Varying a minibinder against a DUF427 protein

The target was a DUF427 domain-containing protein from Paracoccaceae.

Target sequence: MASDIRIRKVPGRWVVRSDGAVLAETADALELEEDTLAPIILFPREDVAMAFLDAEGREDRALGTTQHFALVDASTTTPAVAWSVETPHADAARLAGHIAFDMRKVTVERL

Starting binder: MSADERARRRADAKARRYMRFSRRRFDSALDEGDERALERFERELDQIERMLIIFVSRAEAREYADEFRVYIREEWRRARR

Predicted structure:
Amino acid sequence: MASDIRIRKVPGRWVVRSDGAVLAETADALELEEDTLAPIILFPREDVAMAFLDAEGREDRALGTTQHFALVDASTTTPAVAWSVETPHADAARLAGHIAFDMRKVTVERL
Amino acid sequence: MSADERARRRADAKARRYMRFSRRRFDSALDEGDERALERFERELDQIERMLIIFVSRAEAREYADEFRVYIREEWRRARR
């Protein structure tokens, strides 16, 4: 069983929504695939509504040092909505400057 | 500057950052030739205003949303020349 990652630019315009609000929208999304896990769509940081994301913790993970973000809205703060690999290891270098979202907590979709 | 003034300036900065994000989104849609960009973003104006009240007053959020409406209509017209 091989542990491979694959990072590629994916076609289309992608959006992240929470309760109708758009948190990210890009035509330059990346897809991260790891073995048999579901693909993860990542958004360039400049295409993310960072004003609503609060940094909440960092940890070292397989792909590199990972910054976690909570989503702040009018009535709630939802932990662990998004993450970014701040200092990716060499095989994940393309992830630098990108934000991924937890699809159990927000909707990630292609327009 | 007091702690309250710093908090207010930080909140204002977040509102402006969100509006720059919103303008960037519209500009990107125009660059791709999205013929429904104006319609799509005009439908989004109320939600943008609601997001802004997290940071600023309802009156200020309305002003930001009105400025954004003017922006997208002007850019739409310019792009369709």
């Amino acid at each position: 069983m091989a542990s491979d990652i694959r990072i590629r630019k994916v076609p289309g315009r992608w959006v992240v929504r929470s309760d109708g609000a758009v948190l990210a929208e890009t035509a330059d999304a990346l897809e991260l695939e790891e073995d048999t896990l579901a693909p993860i769509i990542l958004f360039p940081r400049e295409d993310v509504a960072m004003a609503f994301l609060d940094a909440e913790g960092r940890e070292d993970r397989a792909l590199g040092t990972t910054q976690h973000f909570a989503l702040v809205d009018a009535s709630t703060t939802t932990p662990a909505v998004a993450w970014s690999v701040e200092t990716p290891h060499a095989d994940a270098a393309r992830l630098a400057g990108h934000i991924a979202f937890d699809m159990r907590k927000v909707t990630v979709e292609r327009l | 500057m007091s702690a309250d003034e710093r908090a207010r300036r930080r909140a204002d900065a977040k509102a402006r950052r969100y509006m720059r994000f919103s303008r960037r989104r519209f500009d990107s849609a125009l660059d791709e030739g999205d013929e429904r960009a104006l319609e799509r973003f005009e439908r989004e104006l109320d939600q943008i205003e609601r997001m802004l009240i997290i940071f600023v007053s309802r009156a200020e959020a309305r002003e930001y949303a009105d400025e954004f409406r003017v922006y997208i209509r002007e850019e739409w017209r310019r792009a369709r020349r």

All structures and binding changes here were predicted by computer, not measured in the lab.

The first variant changed the binder's Y to F at position 18 and Q to E at 47. Y18 had rested on target A49 and F52, and Q47 on target G20 and A21. Computed binding went up, making this the incumbent. Both new residues kept those partners, and binder I54 also reached target V72. Dropping the hydroxyl may suit the nonpolar patch at A49 and F52, though either change could be responsible.

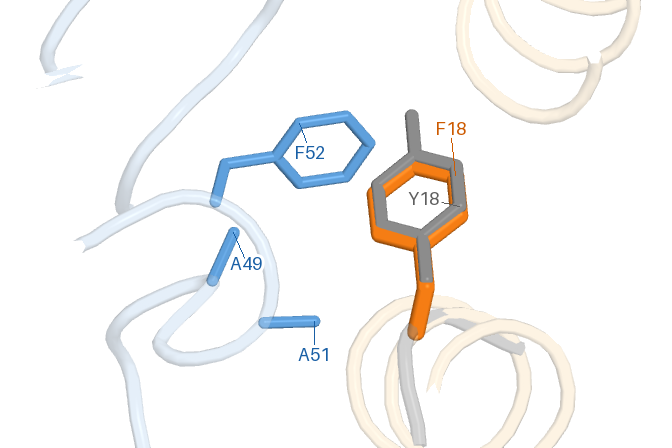
Y to F at position 18 near target A49, A51 and F52, with the old side chain gray, the new one orange and target residues blue. The close-ups each come from a single predicted structure, whose polar contacts are dashed; the text follows the consensus of the predictions, so the two can differ.

Next came I to N at position 54 and F to Y at 55. I54 had covered target F52, V72, D73 and A74, while F55 met target A51 and F52. The variant ranked far worse. N54 only grazed D73 and A74, and Y55 traded A51 for D73 and a hydrogen bond to the V72 backbone. A polar amide was probably a poor replacement for isoleucine's hydrophobic cover.

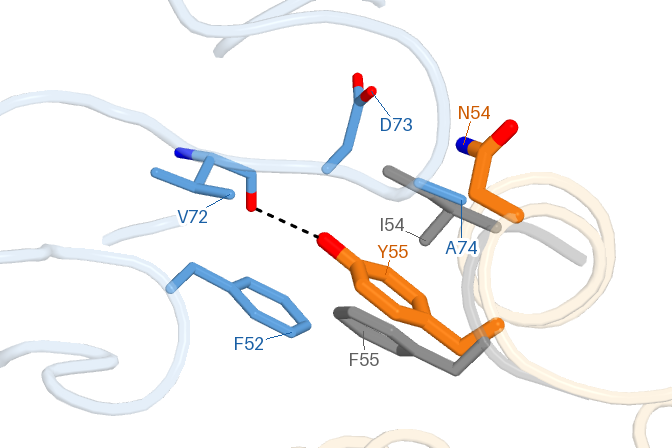
I to N at 54 and F to Y at 55 near target F52, V72, D73 and A74, with the old binder laid onto the new pose.

Another variant took A to G at position 29 and F to Y at 41, residues that had brushed target R13 and E25, respectively. Computed binding fell sharply. Y41 gained a hydrogen bond to E25 and binder I54 lost target V72, which hardly explains so large a drop. Glycine may have destabilized the first helix.

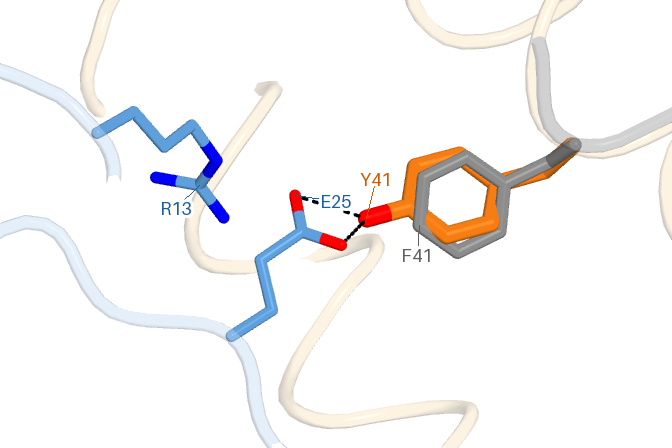
F to Y at 41 beside target R13 and E25.

E to L at position 32 was paired with F to Y at 55. E32 had touched target A27, and F55 target A51 and F52. This ranked worse. L32 leaned on target R13, while Y55 kept F52 and hydrogen-bonded to the A51 backbone. Leucine cannot pair with arginine's charge as glutamate can, which may have mattered.

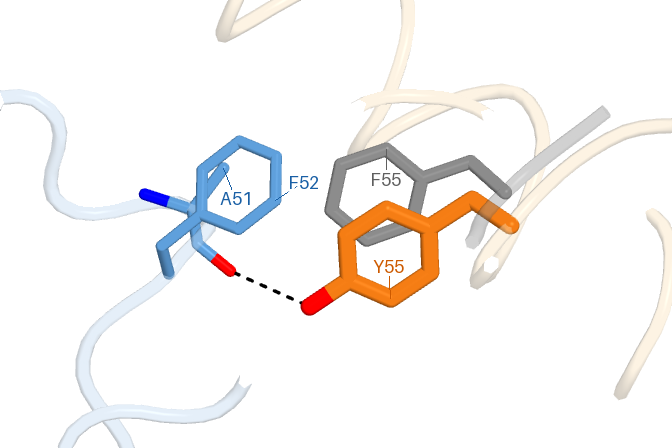
F to Y at 55 beside target A51 and F52.

Then came F to W at position 18, which sat on target A49 and F52, and R to Q at 24, which formed a salt bridge with target E46. The result was a large fall in computed binding. W18 kept the same partners, Q24 found no lasting contact, and binder I54 and F55 lost target V72 and A51, respectively. The larger ring may have nudged the second helix, compounding the lost charge pair.

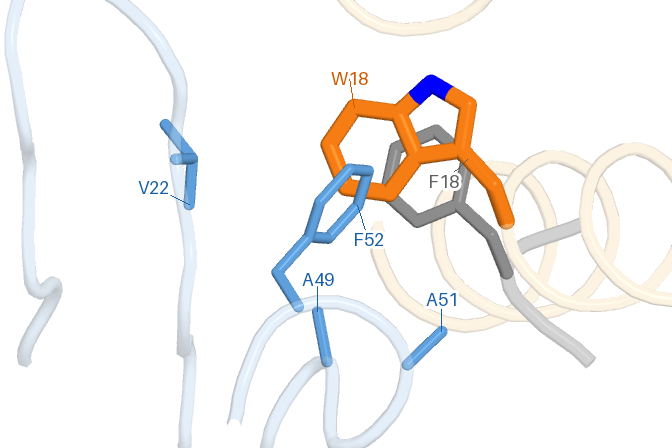
F to W at 18 near target V22, A49, A51 and F52.

F to Y at position 21 came with A to Y at 29. F21 had nestled against target A24, D47, V48 and A49, while A29 skimmed target R13. The pair ranked worse. Y21 added hydrogen bonds to the target backbone at V22 and A24, and Y29 met R13 and hydrogen-bonded to target E25. Binder R40, however, lost its salt bridge to E25, so the new bonds may have come at the cost of an existing one.

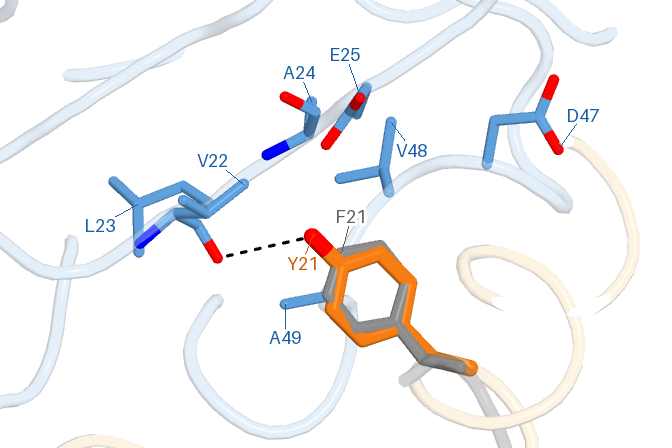
F to Y at 21 among target V22 to E25 and D47 to A49.

A triple change followed: F to I at position 21, F to H at 41 and E to Y at 44. F21 had occupied its patch around target A24 and V48, F41 had grazed target E25, and E44 had sat near that same negative charge. Computed binding dropped steeply. The binder could not be placed reliably, leaving no contacts to interpret. Losing the broad ring at 21 is one plausible cause.

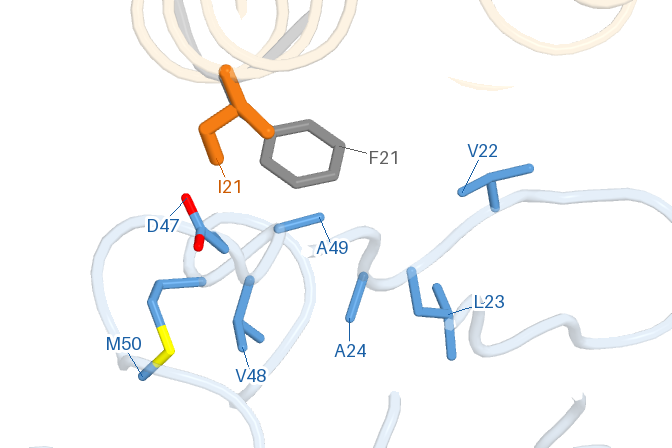
F to I at 21 near target A24, D47, V48 and A49, with the variant laid onto the earlier design's pose.

The second helix then received E to F at position 47, M to W at 51 and I to Y at 54. E47 had touched target G20 and A21, M51 target A21 and F52, and I54 target F52 and V72 to A74. This variant ranked far worse. F47 kept only G20, Y54 kept only A74, and W51 swapped F52 for target L23. Together the rings were probably too bulky for a close fit.

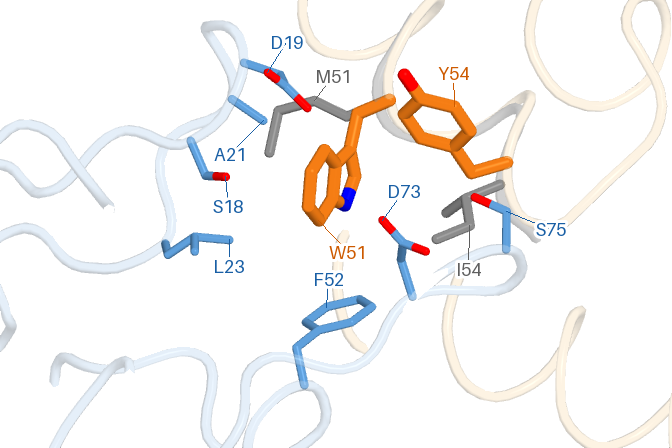
M to W at 51 and I to Y at 54 near target A21, L23, F52 and D73, with the old binder laid onto the new pose.

A to L at position 29 and E to Q at 44 altered residues lying near target R13 and E25, respectively. Computed binding went down. L29 pressed against R13 and Q44 made no persistent contact. Removing the like charge near E25 might have been expected to help, but binder R40 also lost its salt bridge there, which may have outweighed any benefit.

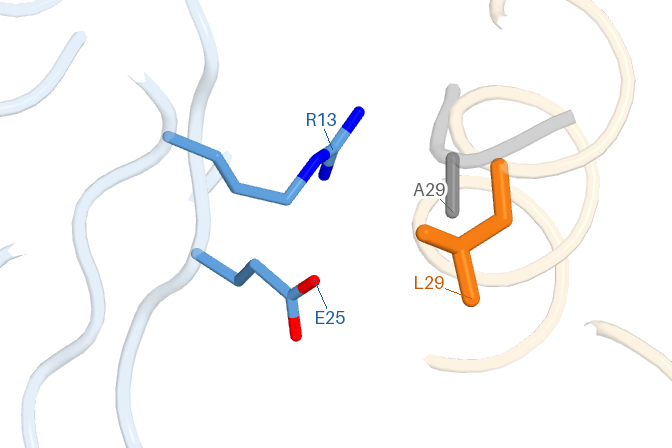
A to L at 29 beside target R13 and E25.

Another variant had K to M at position 14 and F to M at 55. K14 had lightly touched target A51 and D54, and F55 had lain against target A51 and F52. It ranked worse. M14 settled onto A51, but M55 kept only F52, and binder I54 lost target V72. A flexible chain probably covered this patch less well than a flat ring.

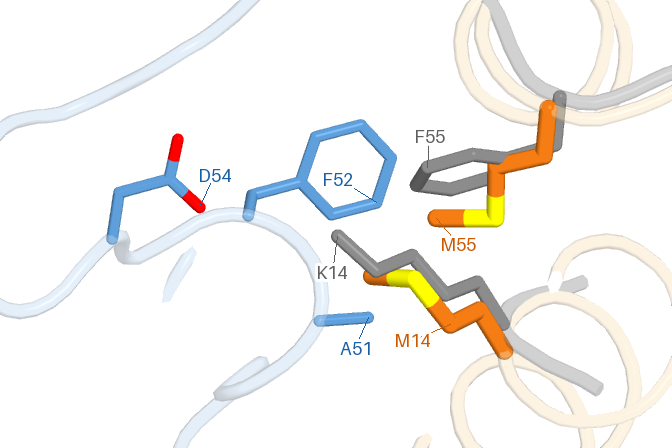
F to M at 55 and K to M at 14 near target A51, F52 and D54.

K to N at position 14 was tried with A to M at 29. The old residues had only glancing contacts, K14 with target A51 and D54 and A29 with target R13. Computed binding held about level. N14 still brushed A51 and M29 rested on R13. Unlike the leucine and tyrosine variants at 29, this one kept binder R40 paired with target E25, perhaps explaining the tolerance.

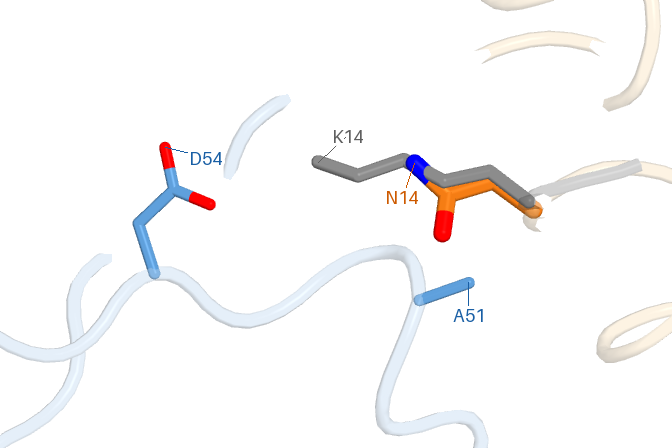
K to N at 14 beside target A51 and D54.

Next were R to I at position 24, A to F at 29 and F to L at 55. R24 had paired with target E46, A29 had skimmed target R13, and F55 had met target A51 and F52. The combination ranked worse. I24 scarcely reached target E46 and D47, and L55 lost A51. F29 contacted R13 and target E25, while the bridge from binder R40 to E25 again disappeared. Any of these losses could have contributed.

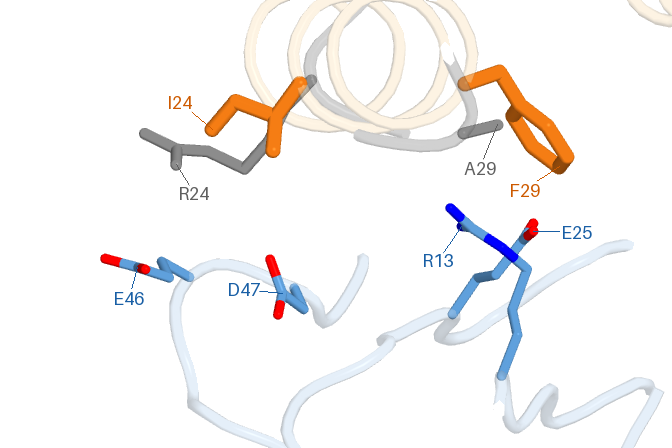
R to I at 24 and A to F at 29 near target R13, E25, E46 and D47.

R to H at position 25 joined E to K at 47 and F to M at 55. R25 had lain against target V22 and formed a salt bridge with target E25, E47 had touched target G20 and A21, and F55 target A51 and F52. Computed binding plunged, and no dependable placement emerged. Histidine, shorter and mostly neutral, would struggle to keep that bridge, although the other changes may share the blame.

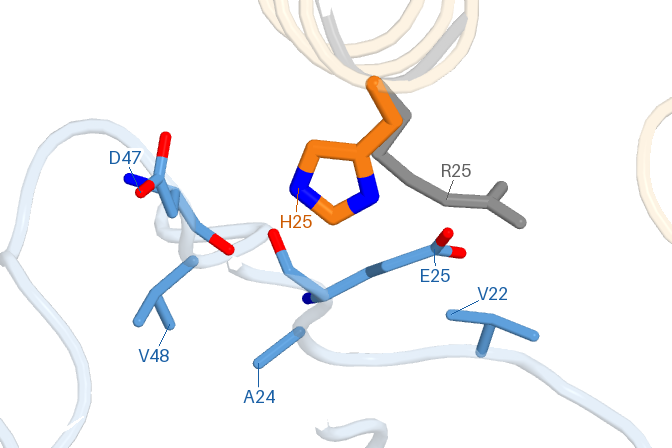
R to H at 25 near target V22, A24 and E25, with the variant laid onto the earlier design's pose.

Then came R to Q at position 17, I to V at 54 and E to R at 75. R17 had grazed target M50 and A51, I54 had covered target F52 and V72 to A74, and E75, on the third helix, had no regular partner. The variant ranked better and became the incumbent, carrying all three changes forward. Q17 and binder K14 now rested on A51, binder E32 bridged to target R13, and V54 kept F52, D73 and A74. R75 stayed out of contact. Smaller side chains may have allowed a snugger fit, but no change was tested alone.

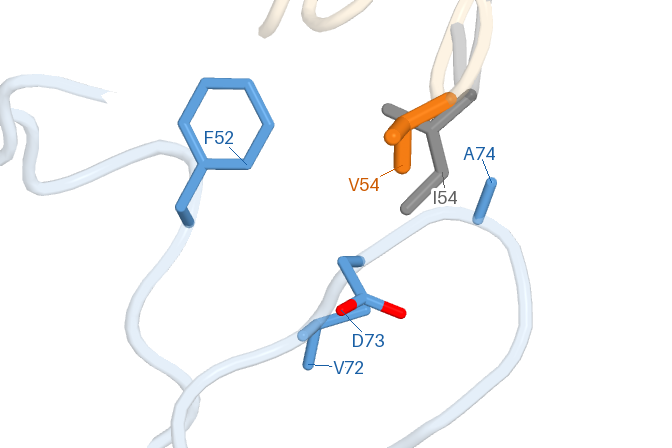
I to V at 54 near target F52, V72, D73 and A74.

On that background came R to Y at position 25, M to S at 51 and F to L at 55. R25 had engaged target R13, V22 and E25, while M51 and F55 both touched target F52, along with A21 and A51, respectively. Computed binding fell a long way, and the binder's position became too uncertain to read contacts. Giving up a charge pair and hydrophobic surface together was probably too costly.

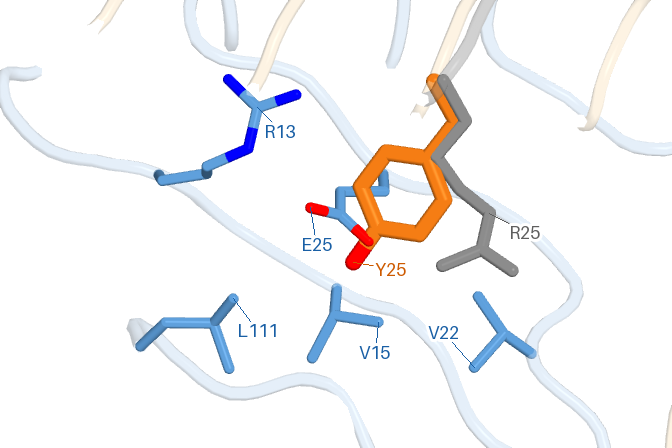
R to Y at 25 near target R13, V22 and E25, with the variant laid onto the earlier design's pose.

F to H at position 18 was combined with F to W at 21. F18 had sat on target A49 and F52, and F21 against target A24 and D47 to A49. The ranking was essentially unchanged, so the incumbent stayed. H18 kept only F52, and binder R24 lost its hold on target E46. W21 added target L23 and hydrogen bonds to the E46 and V48 backbone, so gains and losses may have canceled.

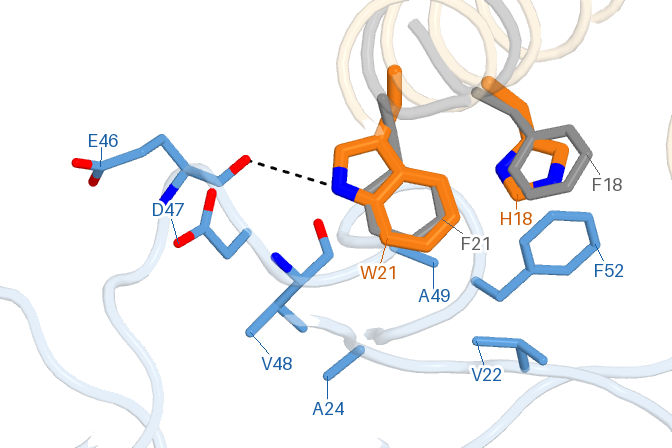
F to W at 21 and F to H at 18 near target A24, E46, V48, A49 and F52.

The best design carried Y to F at 18, Q to E at 47, R to Q at 17, I to V at 54 and E to R at 75. It ranked far better than the start, with a confidently predicted interface.

Final binder: MSADERARRRADAKARQFMRFSRRRFDSALDEGDERALERFERELDEIERMLIVFVSRAEAREYADEFRVYIRERWRRARR

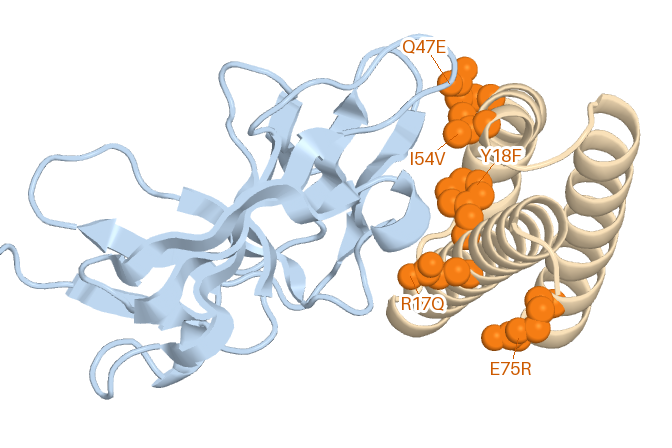
The final complex, with the target pale blue, the binder pale orange and side chains that differ from the start as orange spheres.

The predictions favor close hydrophobic cover around target F52, supplied by binder F18, M51, V54 and F55, and an aromatic ring at binder position 21 against target A24, V48 and A49. They also favor binder R25 and R40 facing target E25, and R24 facing target E46 and D47, although that pairing was lost without a net penalty in the W21 variant. Binder Q17 and E47 made modest contacts with target A51 and with G20 and A21, respectively, while binder S28 and E32 offered polar partners to target R13.

Since changes always came in groups, the cautions are tentative. The predictions argue against replacing binder R25 or F55, putting asparagine at 54, crowding the second helix with large rings, or using glycine, leucine or an aromatic at 29. Extra hydrogen bonds alone did not reliably raise computed binding.